# Side-chain replacements in a nanobody against a PTS EIIB domain protein

The target is a PTS EIIB type-3 domain-containing protein from Bacilli.

Target sequence: MANILLCCNEGMSTSFLVKKMQEVADANGLKVKIWAVSEPKVDTESKEADVVLLGPQIAFMRDTIAERLGTRIPVQAINAEDFGRLNASKILKEGLMLIRKNREEKGE

Starting nanobody (VHH), numbered sequentially along the chain: EVKLVESGGGLVQPGGSLRLSCAASGSISSFFAMGWYRQTPGKQRDLVADISKSGYTNYGDSVKGRFTISRDNTKNTVYLQMNSLKPEDTAVYYCYGIKDQVTRYWGQGTQVTVSS

This is the structural model for those sequences.
């Protein structure tokens, strides 16, 4: 079970990316929850998340957001090319890799 | 190379207090965040508290209001003041640090036991 939070503040529909990522996960039998919020809600919503992935338009806030969220949850910006091309498979894989690494470092 | 060394653990009665210290052998001013995790046998390490270099703090729900984390860059040390200790706080407490979000350091751990 993996909970992936996207944080975006952009004009392109984040809902398309969330839908495509969920479709890839379902097709591969992966138990994931994927949802998106705007930046003002990220602190509250991240409490339910295992990773925060930032849209490229707010990538500049990555360090600030990570400092607020602390050490529990990894925060990473989505590659701008992958986001623009809706490369859901790659974005999902990178999110899941971050979750796995974080869990392994915390004792499994 | 930075090493993290915990101290201040021990046996304490319920309702008592302990102060944990985590001393770094190198400069902690470059750590993005430092904190404390705890582990009981057979479980993952769980967040107790952390503090960023800018002073943001986070606490686990079960310790809010009882524990206080602080950071002293001049002493290269992070402190965890633990008050109103309960038997469920019994665990090995690990100091943890993230340098530039990529490099991570763990201490060897210090046992805290809360028991009558």
């Amino acid at each position: 079970m993996a909970n992936i939070l996207l944080c975006c503040n952009e004009g392109m529909s984040t809902s398309f990316l969330v839908k495509k990522m969920q479709e890839v996960a379902d097709a591969n039998g992966l138990k994931v929850k994927i949802w998106a919020v705007s930046e003002p809600k990220v602190d509250t919503e991240s409490k339910e998340a295992d990773v925060v992935l930032l849209g490229p338009q707010i990538a500049f806030m990555r360090d600030t957001i990570a400092e607020r969220l602390g050490t529990r949850i990894p925060v990473q910006a989505i590659n701008a090319e992958d986001f623009g091309r809706l490369n859901a498979s790659k974005i999902l894989k990178e999110g899941l890799m971050l979750i796995r690494k974080n869990r392994e470092e915390k004792g499994e | 190379e930075v090493k993290l060394v915990e101290s201040g653990g021990g046996l304490v009665q319920p309702g008592g207090s302990l102060r944990l210290s985590c001393a770094a052998s190198g400069s902690i001013s470059s750590f993005f965040a430092m904190g404390w995790y705890r582990q009981t046998p057979g479980k993952q390490r769980d967040l107790v508290a952390d503090i960023s270099k800018s002073g943001y703090t986070n606490y686990g729900d079960s310790v809010k209001g009882r524990f206080t984390i602080s950071r002293d860059n001049t002493k290269n040390t992070v402190y965890l003041q633990m008050n109103s200790l309960k038997p469920e706080d019994t665990a090995v407490y690990y100091c943890y640090g993230i340098k530039d979000q990529v490099t991570r350091y763990w201490g060897q751990g210090t046992q805290v036991t809360v028991s009558s």

All structures and binding effects described here are computed rather than measured.

## M34T

Replacing the binder's M34, in CDR1, with threonine is predicted to impair binding severely. The methionine has no stable contact with the target, and the mutant cannot be placed reliably, so contacts do not explain the loss. This position usually points into a nanobody's core, where a smaller, polar residue may support the binding loops poorly.

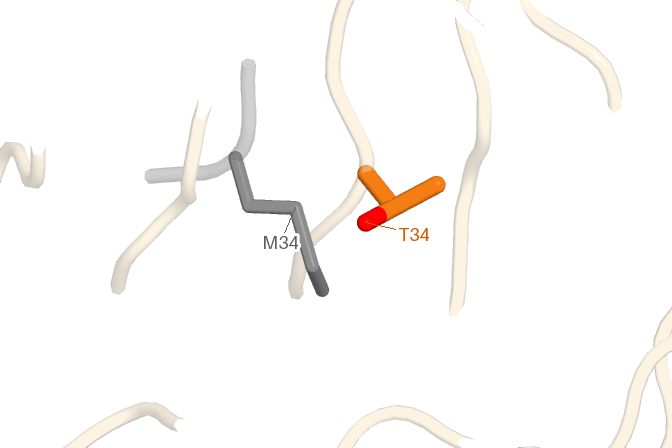
M34T, with no target residue near enough to draw; close-ups show the old side chain in gray, the new one in orange and target residues in blue. Dashes in these pictures mark polar contacts in a single prediction; some don't hold up in repeat predictions, and the text doesn't count them.

## I98Y

With I98Y in CDR3, computed binding goes up sharply, and this mutant becomes the best design so far. The isoleucine rests against the target's T71, whereas the tyrosine only grazes the target's R62. So light a contact hardly explains the gain, although a flat, more polar side chain may suit this spot better than a branched hydrocarbon.

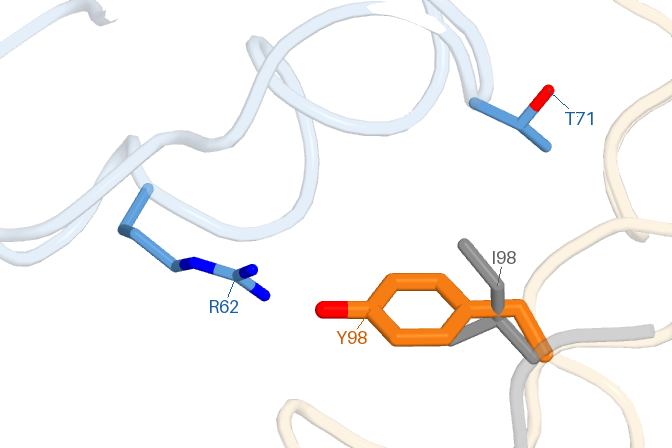
I98Y beside target residues R62 and T71.

## D50E and Y98I

Combining D50E in CDR2 with the reversion Y98I makes the modelled interaction much weaker. E50 keeps the aspartate's hydrogen bonds to the target's T71 but no longer lies against the neighboring G70, and I98 returns to T71.

Elsewhere, the binder's Y37 loses its hydrogen bonds to T71, and its R45 loses a backbone bond to the target's K106. New packing by the binder's F32 and V102 does not compensate. Since the reversion undoes a large gain, the effect of D50E itself is unclear.

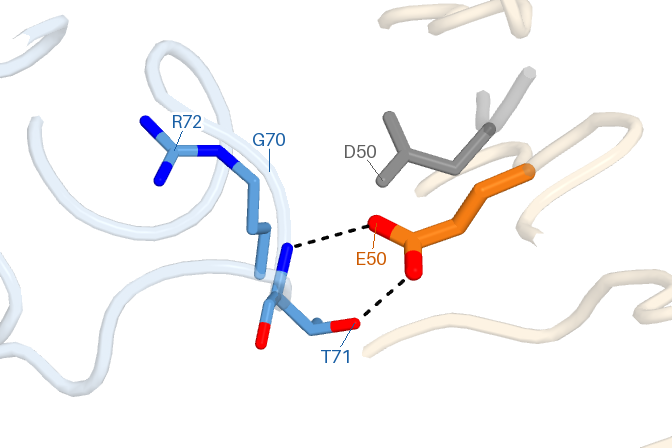
D50E with the target's G70, T71 and R72.

## S52N

S52N, in CDR2, is computed to be strongly unfavorable. The serine sits against the target's helical residue E67 and hydrogen-bonds to it, while the mutant has no dependable binding geometry. Asparagine can also donate hydrogen bonds, so its greater size or different shape may be the problem.

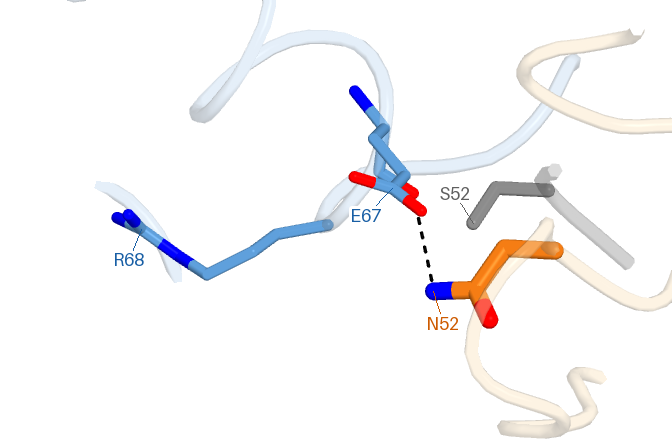
S52N near the target's E67 and R68.

## Y56R and N58E

The CDR2 pair Y56R and N58E sends computed binding far down. Beforehand, Y56 lies across the target's E67 and R68, and N58 hydrogen-bonds to the backbone of R68. The replacements remove a ring and an amide that seem suited to these jobs, but the resulting complex is too uncertain to show which loss matters more.

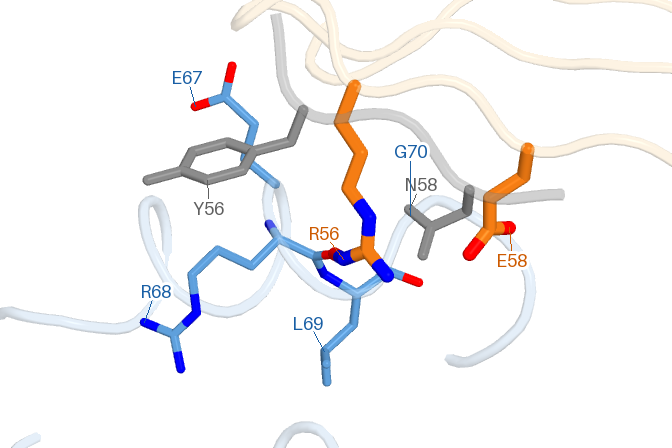
Y56R and N58E alongside target residues E67 through G70.

## S52R and Q101Y

Making S52R together with Q101Y in CDR3 is predicted to impair binding greatly. The binder gives up the serine that bonds to the target's E67 and the glutamine that leans on the target's R62. Both newcomers are bulkier and might crowd the interface, but no reliable arrangement emerges, and this mutant cannot separate their effects.

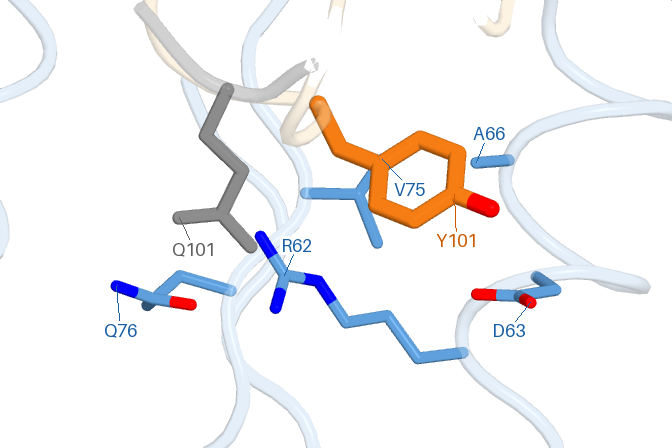
Q101Y among target residues R62, D63, A66, V75 and Q76.

## S52R

On its own, S52R also leaves the modelled interaction much weaker. Despite their opposite charges, R52 forms no salt bridge with the target's E67. It touches the target's E67 and G70 and bonds to the R68 backbone instead.

The nanobody shifts, so its D50 leaves G70 and its Y56 leaves E67 and R68. Arginine seems too large for this position. It could account for the previous result unaided, which leaves the effect of Q101Y unknown.

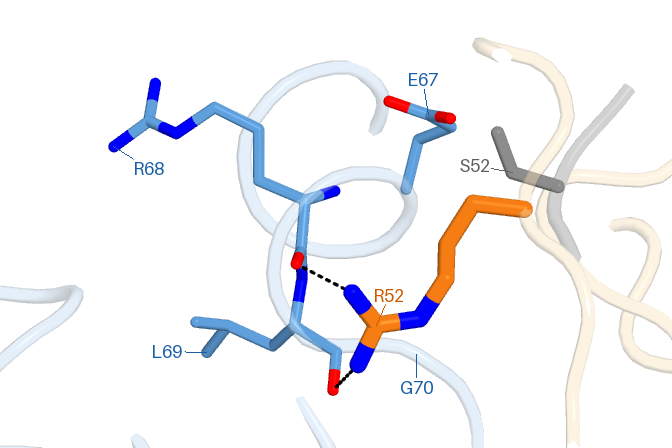
S52R with the target's E67, R68, L69 and G70.

## Y56R

Computed binding drops steeply with Y56R alone. The arginine still meets the target's R68 but lacks the tyrosine's contact with the adjacent E67. Other binder residues suffer too: S52 and the S54 backbone lose their hydrogen bonds to E67, and N58 loses its bond to the R68 backbone. The ring probably helps seat the whole CDR2 loop against the helix.

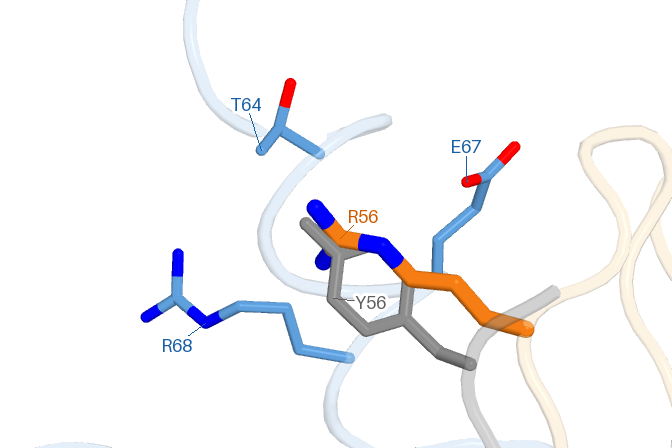
Y56R next to target residues T64, E67 and R68.

## N58Q

The binder replacement N58Q is computed to be highly unfavorable. Glutamine retains the amide group of the asparagine that bonds to the target's R68 backbone, yet the mutant finds no convincing placement. Backbone partners have little freedom to adjust, so an extra methylene may be enough to spoil the geometry.

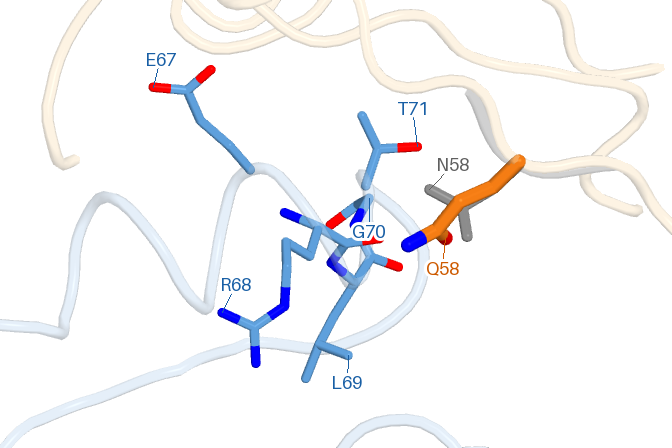
N58Q laid onto the earlier design's pose, with target residues E67 through T71.

## Y98H

Y98H in CDR3 is predicted to improve binding, and histidine is carried forward in the best design so far. A faint contact with the target's R62 gives way to a faint one with the target's T71, which explains little. Histidine and tyrosine both outperform isoleucine here, suggesting that a polar ring helps, perhaps by shaping the loop, and that the smaller ring fits more easily.

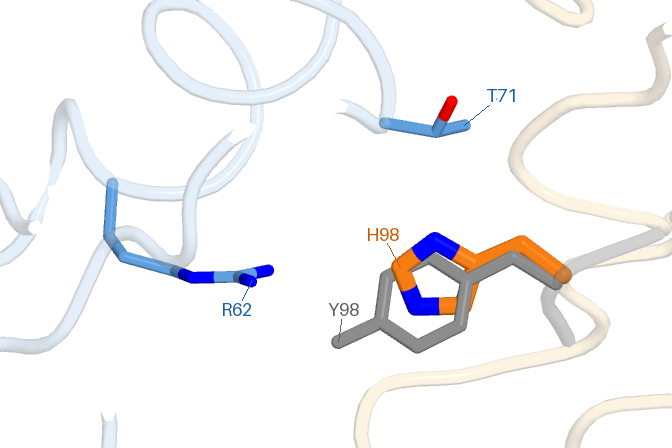
Y98H with the target's R62 and T71.

## T103D

T103D in CDR3 leaves computed binding essentially unchanged and is not kept. Neither side chain engages the target consistently, which may be why the added charge is tolerated. The binder's Y37 gains a hydrogen bond to the target's K106 and loses its packing against the target's T71, with no evident net effect.

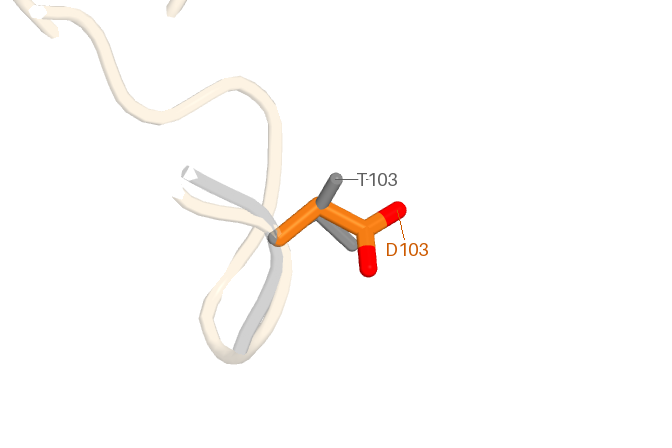
T103D, with no target residue close enough to show.

## F31L

With F31L in CDR1, the modelled interaction gets much weaker. Neither residue makes a lasting contact with the target, but the binder's Y37 and Q101 lose their packing against the target's T71 and R62, respectively. The effect looks indirect: the phenylalanine may brace the loops in a way that leucine cannot.

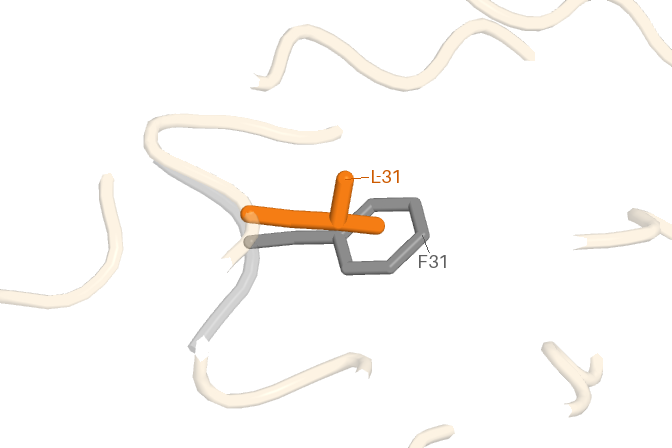
F31L, with no target residue within drawing range.

## S54G and H98Y

S54G in CDR2, paired with the reversion H98Y, is predicted to impair binding substantially. Glycine keeps the backbone hydrogen bond to the target's E67 but loses the one made by the serine hydroxyl. Y98 brushes the target's T71, much as H98 does.

The reversion gives back an earlier gain, and the missing hydroxyl or a more flexible loop may add to the cost. S54G is not tested alone, so its share is uncertain.

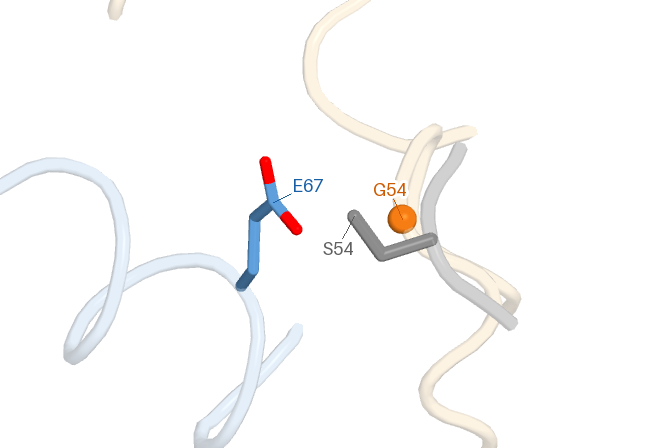
S54G beside the target's E67.

## N58L

Computed binding falls a long way with N58L in CDR2, and the mutant's position on the target is unresolved. Leucine is roughly asparagine's shape, but its side chain cannot hydrogen-bond to the target's R68 backbone. Taken with N58Q, this suggests that the position needs both a polar group and a particular reach.

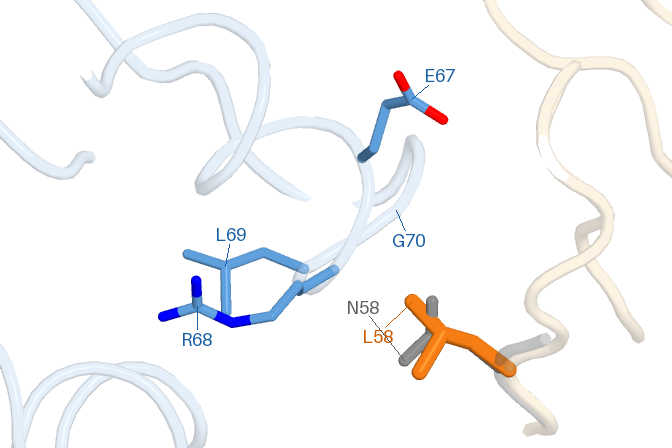
N58L superimposed on the earlier design's pose, near target residues E67 through G70.

## D100N and R104K

The CDR3 replacements D100N and R104K are together computed to be favorable, and both join the best design so far. Position 100 has no persistent target contact before or after. K104 preserves the arginine's packing and salt bridge with the target's E105, although it also comes near the positive charge of the target's K101. The binder's Y37 loses its packing against the target's T71.

These contacts do not account for the gain. Removing a negative charge or changing the cation's shape might suit the loop, but neither replacement can be credited individually.

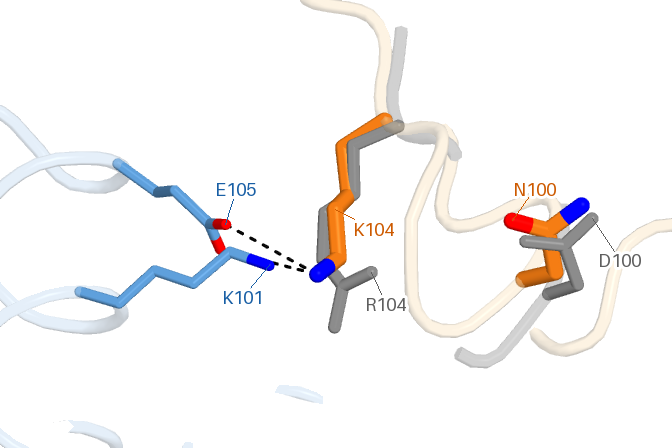
R104K and D100N with target residues K101 and E105.

## S52F

S52F in CDR2 makes the modelled interaction far weaker. The ring spreads over the target's A66, E67, G70 and T71 but cannot replace the serine's hydrogen bond to E67. Around it in the binder, D50 leaves G70, the S54 backbone releases E67, and N58 switches from the target's R68 backbone to that of E67. The added packing apparently comes at the expense of the loop's polar network.

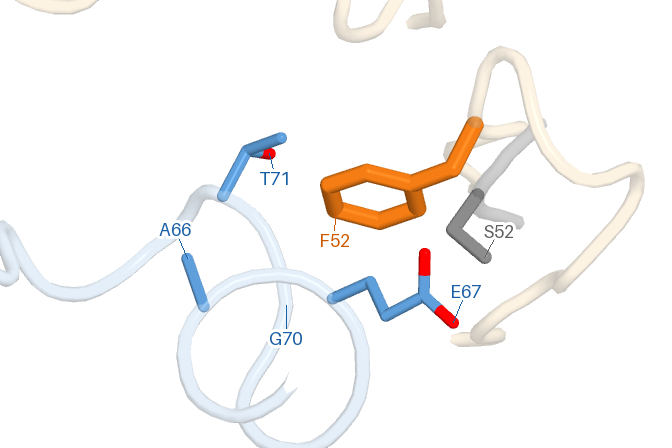
S52F amid the target's A66, E67, G70 and T71.

## D50T and S54G

Introducing D50T and S54G into CDR2 is predicted to impair binding heavily, so neither is kept. The mutant yields no trustworthy complex. Threonine may fail to reproduce the aspartate's hydrogen bonds to the target's T71, and glycine lacks the hydroxyl that bonds to the target's E67. Either or both could be responsible.

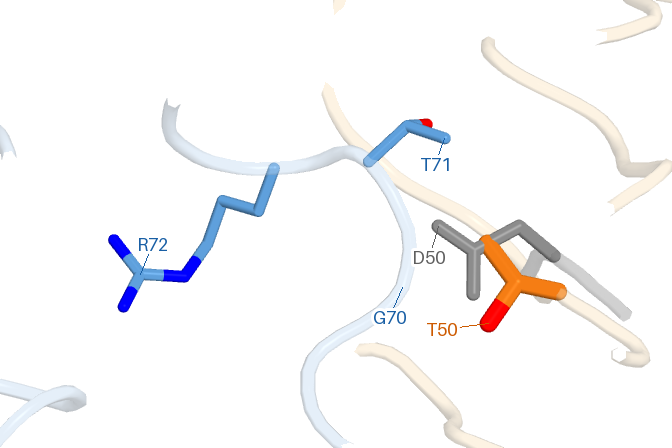
D50T near target residues G70, T71 and R72.

## The resulting design

The best design overall carries I98H (reached by way of tyrosine), D100N and R104K. Its predicted binding is much stronger than that of the starting nanobody, and its interface is modelled with confidence.

Final sequence: EVKLVESGGGLVQPGGSLRLSCAASGSISSFFAMGWYRQTPGKQRDLVADISKSGYTNYGDSVKGRFTISRDNTKNTVYLQMNSLKPEDTAVYYCYGHKNQVTKYWGQGTQVTVSS

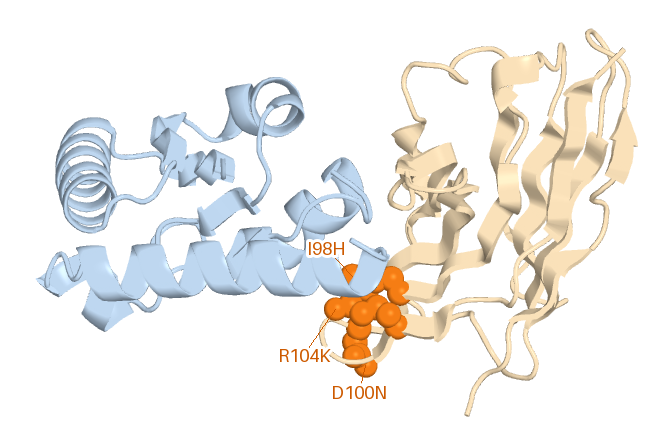
The final complex, with the target in pale blue, the binder in pale orange and the side chains changed by I98H, D100N and R104K as orange spheres.

## What the predictions favor for this target

Along the target's E67 to T71, where a helix runs into a loop, the predictions favor a closely fitted, polar CDR2. That means D50 bonding to T71, small hydroxyl side chains at 52 and 54 for E67, an aromatic ring at 56 over E67 and R68, and asparagine at 58 for the R68 backbone. The evidence is firmest for 52, 56 and 58, since 50 and 54 change only in combinations.

The modelled interface also uses binder residues that are never varied. F32 lies on the target's D63, A66 and E67, while Y37 and Y96 meet its T71. The framework residues Q44, R45 and W106 contact the target's C-terminal stretch around K106.

In CDR3, the predictions favor a polar ring at 98, preferably histidine, and N100 together with K104, which keeps a positive charge facing the target's E105. They argue against enlarging the binder's S52, even to offer a complementary charge or more packing, against arginine at 56, and against a longer or nonpolar residue at 58. They also favor keeping the binder's F31 and M34, which appear to support the interface without steadily touching the target.